Reading a minibinder interface through its swaps

The starting design is a 94-residue minibinder that rests helices and loops against a pathogenicity locus protein from the Terrabacteria group, or possibly one domain of it.

Target: MKSELTKIPGIGNNMAEHLIKAGYPTIESLKGKSPDDVYAADCAAQGVIVDRCALYCYRLALHYADHGGQLPPNKQNWWDWKG

Starting design: MSEEEVEEILRELAELRAEALAENGGKMDEEKAEEIARKLRKIGFSEDEVDDAFISVYQELSEKYPDYDEIFIYGDKEEIEEKFLEKLLKIINR

Modelled complex:
């Protein structure tokens, strides 16, 4: 069964599971959050260091959640959120 | 440090990183992460440079694996390792 979180570009079933376990089970729950906090919660929930590019995915995810699914024209892919 | 020694370290790092991605769902235990960080510092690579190499690999594979984590699930460890090493070597040799 697919989480609504997979609607977020770059988020598949594995990363959706990461977010749910970290305490962010819905797009609504991501609104107003810090991507650094989300990444830290993910690592804590997994008990390991999660790949750092996941942080870039979470930057996209938070913008998506905060802006009704809209992303900047030049930042449509998770790799655009490195810096 | 010789070019051969640097290349060997890069091959080891590419293998360790590819294993974490392809076999462990993008998760790396703390001991392996520290080993990688230590080797990166020894050869003068920054975390930014490693991330750039990773992003290049993902971009090349993005038509097949559009979601960030699909390469972890469906990707070939050997293919990921080879591509990652290729990108790292280009950084050294530019």

Binder R17 forms a salt bridge with target D51, while binder G26 and M28 pair backbone to backbone with target D51 and I49. The binder's third helix offers acidic side chains to target R52 and K82 and lies against target Y56, W78 and W79. The following loop reaches the stretch from target G10 to M15.

All structures and outcomes here are computed, and none has been checked by experiment. Each design is made from the best so far, called the template, and compared with it. Residues belong to the binder unless marked as the target's.

Applied to the starting binder, E30->K + F72->T is predicted to benefit binding. K30 rests on target I49, where E30 had no lasting contact. F72 grazed target N14 and D51, and T72 grazes only the former. The pose also shifts: the G25 backbone bonds to target N14, and M28 meets target D51, while D67 and Y68 let go of target G10. Neither swap can be credited alone, and both enter the template.

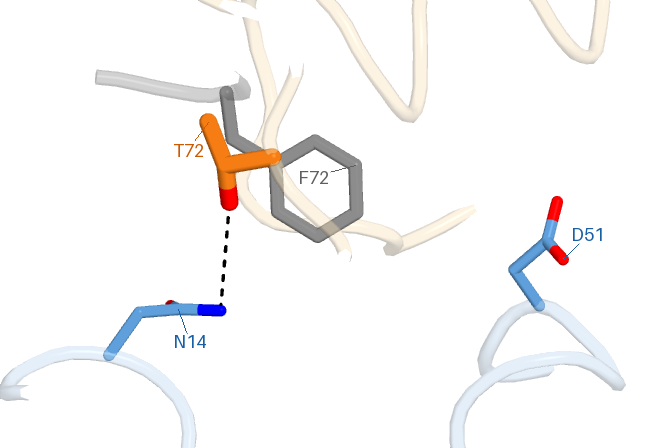
F72->T near target N14 and D51, with the old side chain gray, the new one orange and target residues blue. These views use one predicted model apiece and draw its polar contacts as dashes; some don't hold up in repeat predictions, and the text doesn't count them.

In predicted binding, the E70->Y design is impaired. E70 lay against target G10, G12, M15 and C57. The tyrosine reaches target C53, A54 and W78 and hydrogen-bonds to target D51, but G25 loses target N14 and A33 loses target I49. Fitting the ring may cost more elsewhere than it earns locally, and the template keeps E70.

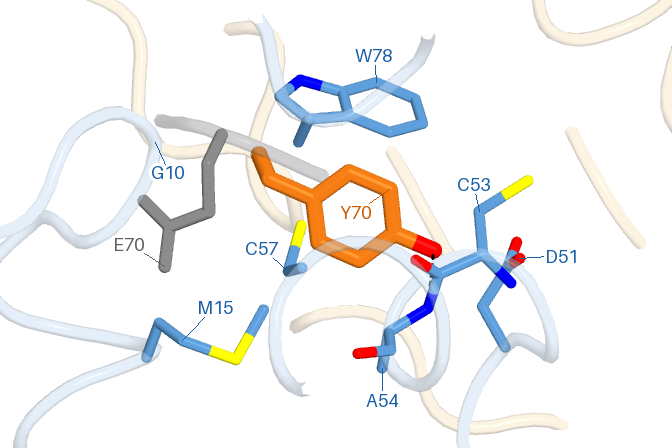
E70->Y among target G10, M15, D51, C53, A54, C57 and W78.

The predicted effect of R17->A + Q59->P on binding is a large reduction. The model cannot place this binder reliably. Alanine cannot keep the salt bridge to target D51, and proline may distort the third helix where Q59 touched target W79. Either could be responsible, and both are dropped.

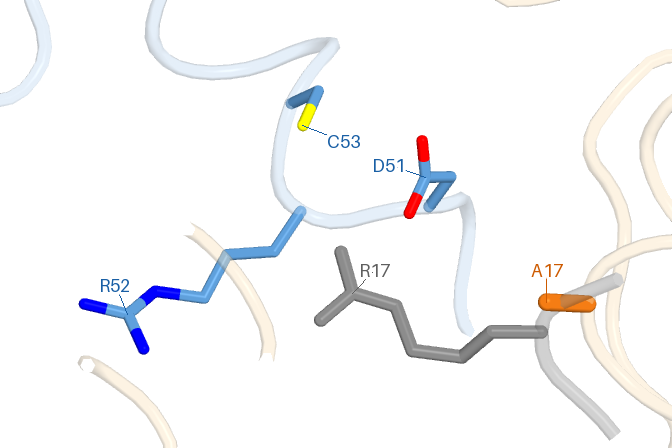
R17->A beside target D51, R52 and C53.

Set against the template, the A33->L design is a weaker predicted binder. Both side chains touch target I49, so the extra bulk finds no new partner, and E47 stops resting on target R52. A small residue probably lets the surrounding surface seat better, and alanine stays.

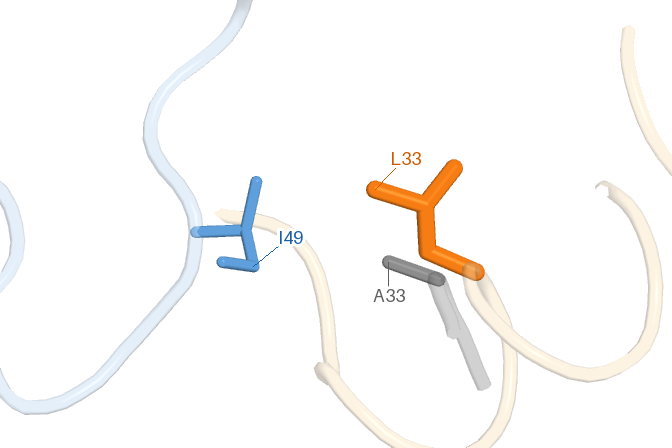
A33->L beside target I49.

The pair L21->H + I55->Q is predicted to be very detrimental to binding, and no dependable pose emerges. L21 lay against target D51, and I55 against target W78, W79 and K82. Both swaps make a hydrophobic contact more polar, which plausibly weakens packing, though their effects cannot be separated. Neither is kept.

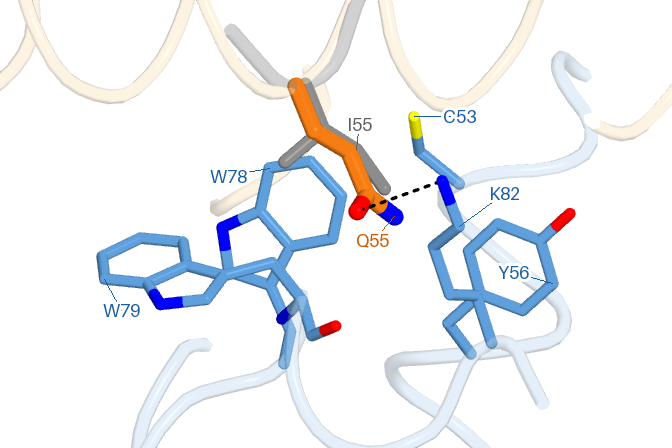
I55->Q with target C53, Y56, W78, W79 and K82.

Modelled binding of the R17->A + M28->F design is severely impaired, and its position on the target is uncertain. The swaps remove the charge facing target D51 and put a rigid ring where methionine fitted against target I49 and D51. Both bear on the same target loop, and the template stands.

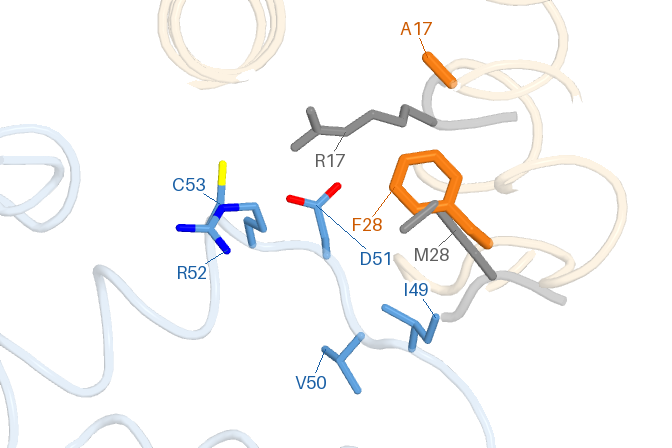
R17->A + M28->F along target I49, V50, D51, R52 and C53.

The computed effect of V50->I + L61->F on binding is an improvement. Neither position holds a lasting target contact before or after. Elsewhere, the G25 backbone gains a hydrogen bond to target H18, D69 bonds to the backbone of target G10, and I71 meets target C57. The larger side chains may adjust the binder's own packing and so reposition its loops. Both swaps join the template.

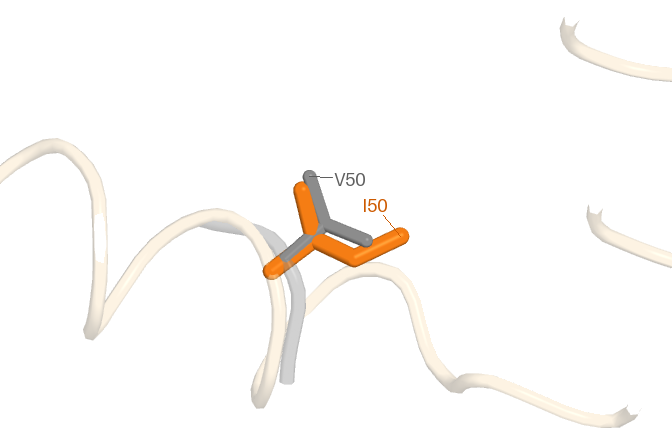
V50->I, with no target residue near enough to draw.

Compared with this template, the Y68->M design is a far stronger predicted binder. By this stage Y68 has no persistent contact with the target, and neither does methionine. The contacts of D69 with target G10 and I71 with target C57 actually disappear, so the contacts do not explain the gain. M68 is carried forward.

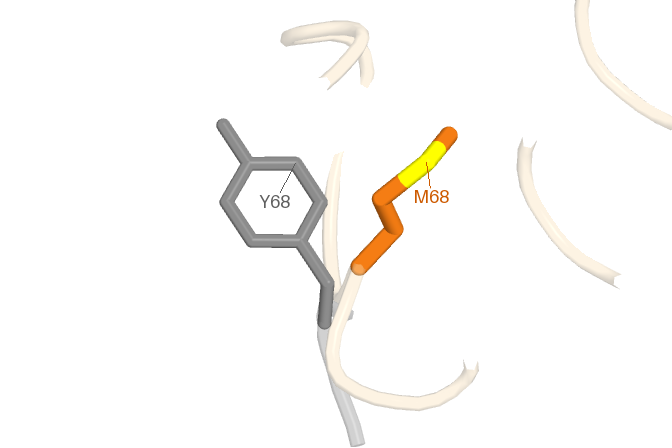
Y68->M, with no target residue within drawing distance.

Applied to the template, R17->A + K30->F is expected to harm binding greatly. No trustworthy pose is found once the salt bridge to target D51 and the lysine on target I49 are removed, and both swaps are discarded. R17->A has now fared badly with three different partners. That suggests the arginine matters, although none of these designs isolates it.

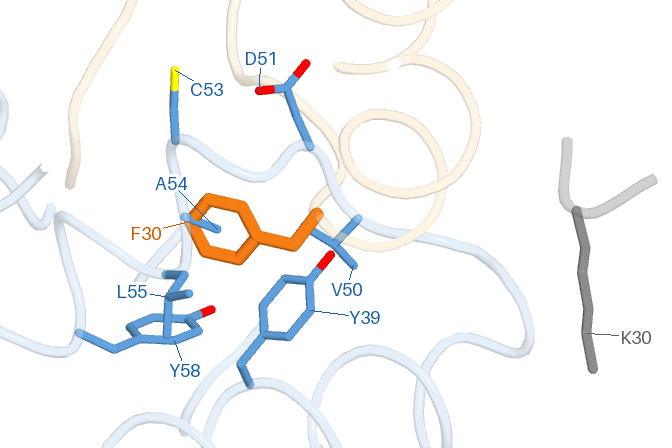
K30->F laid onto the earlier design's pose, with target Y39, V50, D51, C53, A54, L55 and Y58.

For the M28->R design, predicted binding is greatly impaired. Arginine keeps the backbone hydrogen bond to target I49 and adds a salt bridge to target D51. However, methionine's packing on both residues goes, as does the contact of A33 with target I49. A snug nonpolar fit appears to be worth more here than another charge pair, so M28 remains.

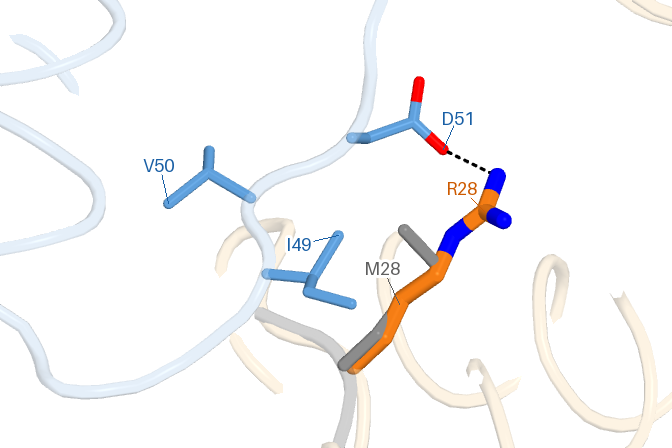
M28->R beside target I49, V50 and D51.

Judged against the template, the expected effect of M28->F + K30->F is a large loss of binding. Two flexible side chains that lay on target I49 become bulky rings, and the binder no longer has a reliable placement. Crowding is a reasonable guess, but there are no new contacts to check it against. The pair is dropped.

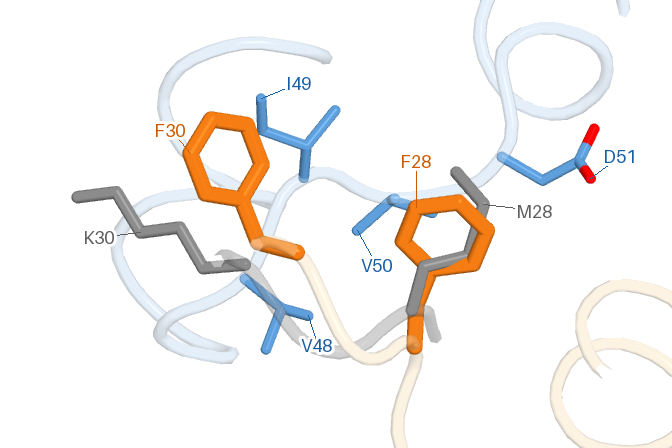
M28->F + K30->F with target V48, I49, V50 and D51.

The design with M28->F alone is a much weaker predicted binder than the template. Phenylalanine retains methionine's contacts and adds target V50, while F54 reaches target C53. The G25 backbone loses its bond to target H18, hinting that the ring displaces the loop, though the contacts hardly explain so large a drop. This swap needs no partner to do harm, and it is set aside.

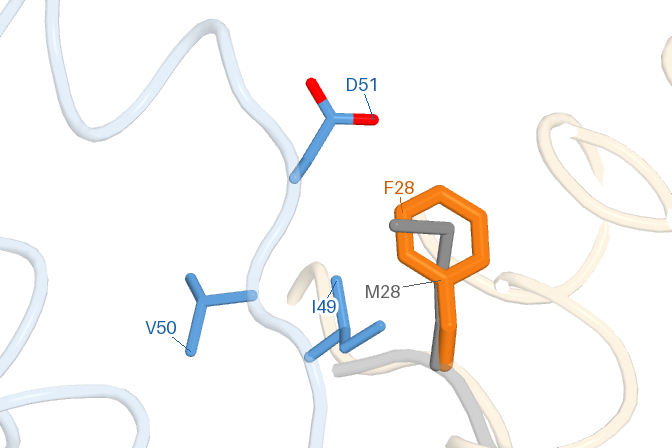
M28->F against target I49, V50 and D51.

Introducing G26->R + T72->Y is predicted to be strongly detrimental to binding. Y72 settles on target N14 and M15, but R26 gives up glycine's backbone bond to target D51. G25 also loses target N14 and H18, and K27 leaves target H18. Glycine may permit a loop shape that arginine disfavors, though the tyrosine could share the blame. The template is unchanged.

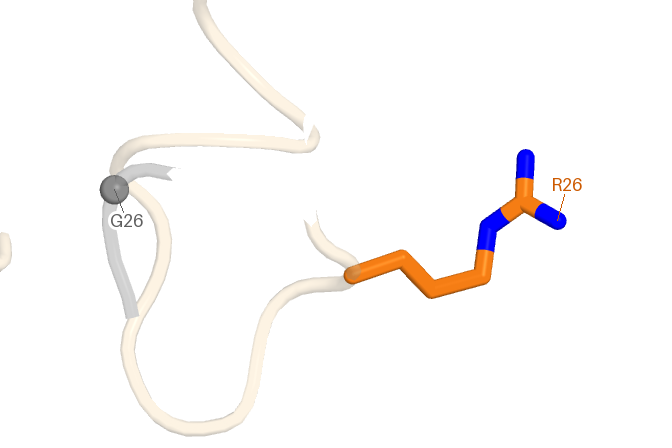
G26->R, with the old binder laid onto the new pose and no target residue close enough to draw.

Computed binding is sharply impaired in the E47->A + Y58->I design. Alanine forfeits the salt bridge to target R52, and isoleucine touches target W78 alone where tyrosine also covered target W79. Hydrogen bonds from G25 to target H18 and from E70 to target G12 and N14 are lost too. Missing charge and reduced aromatic contact may both contribute, and neither swap is retained.

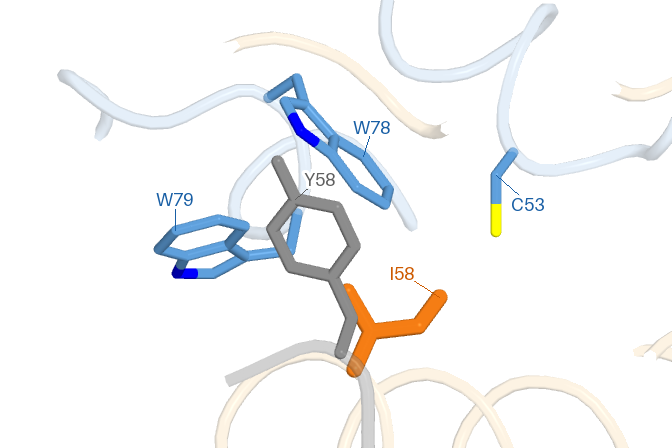
Y58->I near target C53, W78 and W79.

The modelled effect of I55->L on binding is a reduction. Leucine keeps target W78 and K82 but loses target W79, while the D69 backbone gains a bond to target W78. Since these side chains are the same size, the position of the branch probably decides the fit. Isoleucine stays.

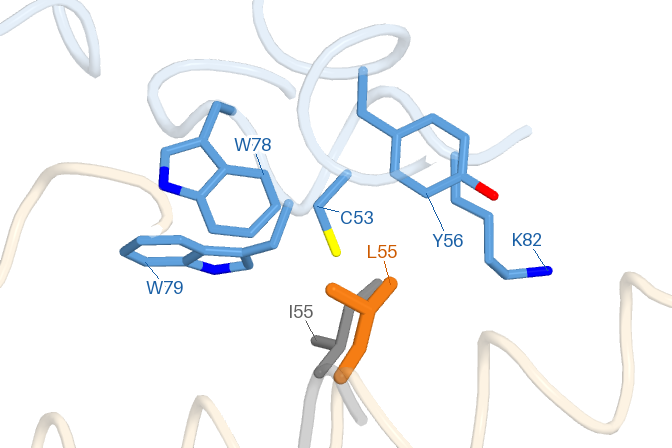
I55->L among target C53, Y56, W78, W79 and K82.

Set against the template, the G25->F + M28->F design is predicted to bind far more weakly. F25 preserves the backbone bonds to target N14 and H18 and also leans on that asparagine. F28 again adds target V50, while A33 loses target I49. Because M28->F is very unfavorable alone, this says little about G25->F. Neither is adopted.

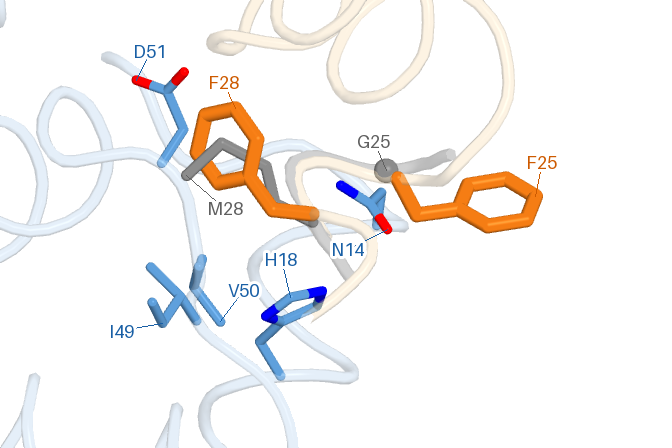
G25->F + M28->F with target N14, H18, I49, V50 and D51.

The best design overall carries E30->K + V50->I + L61->F + Y68->M + F72->T. Its interface is modelled with confidence, and it is predicted to bind far better than the starting design.

Final design: MSEEEVEEILRELAELRAEALAENGGKMDKEKAEEIARKLRKIGFSEDEIDDAFISVYQEFSEKYPDMDEITIYGDKEEIEEKFLEKLLKIINR

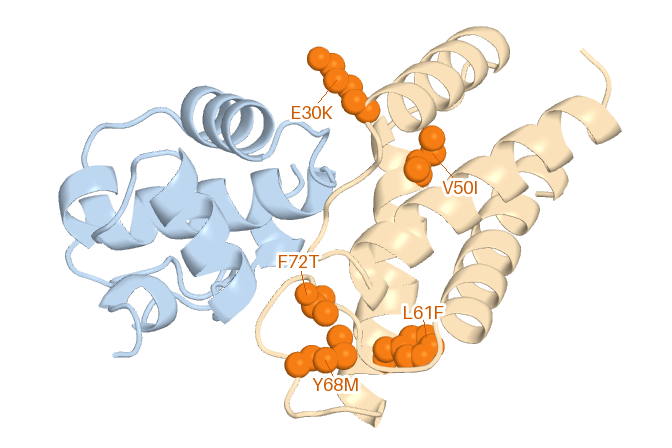
The final complex, with the target pale blue, the binder pale orange and side chains that differ from the start as orange spheres.

The predictions favor a binder that closely follows the target loop from I49 to D51. That means backbone pairing from G26 and M28, a flexible nonpolar side chain at 28, a small one at 33, and packing from L21 and K30, with R17 supplying positive charge opposite target D51. On the third helix, they favor acids facing target R52 (binder E47 and D51) and target K82 (binder D48 and D52), with branched I55 and aromatic Y58 across target W78 and W79. The G25 backbone and E70 provide hydrogen bonds around target N14, while nonpolar I71 covers target M15, C53, A54 and W78.

The predictions argue against phenylalanine or arginine at 28, leucine at 33 or 55, and tyrosine at 70. Replacing R17, L21, G26, E47 or Y58 also looks risky, though that evidence comes only from paired swaps. Away from the interface they favor M68 and the pairing of I50 with F61, so positions that hold no target contact deserve attention too.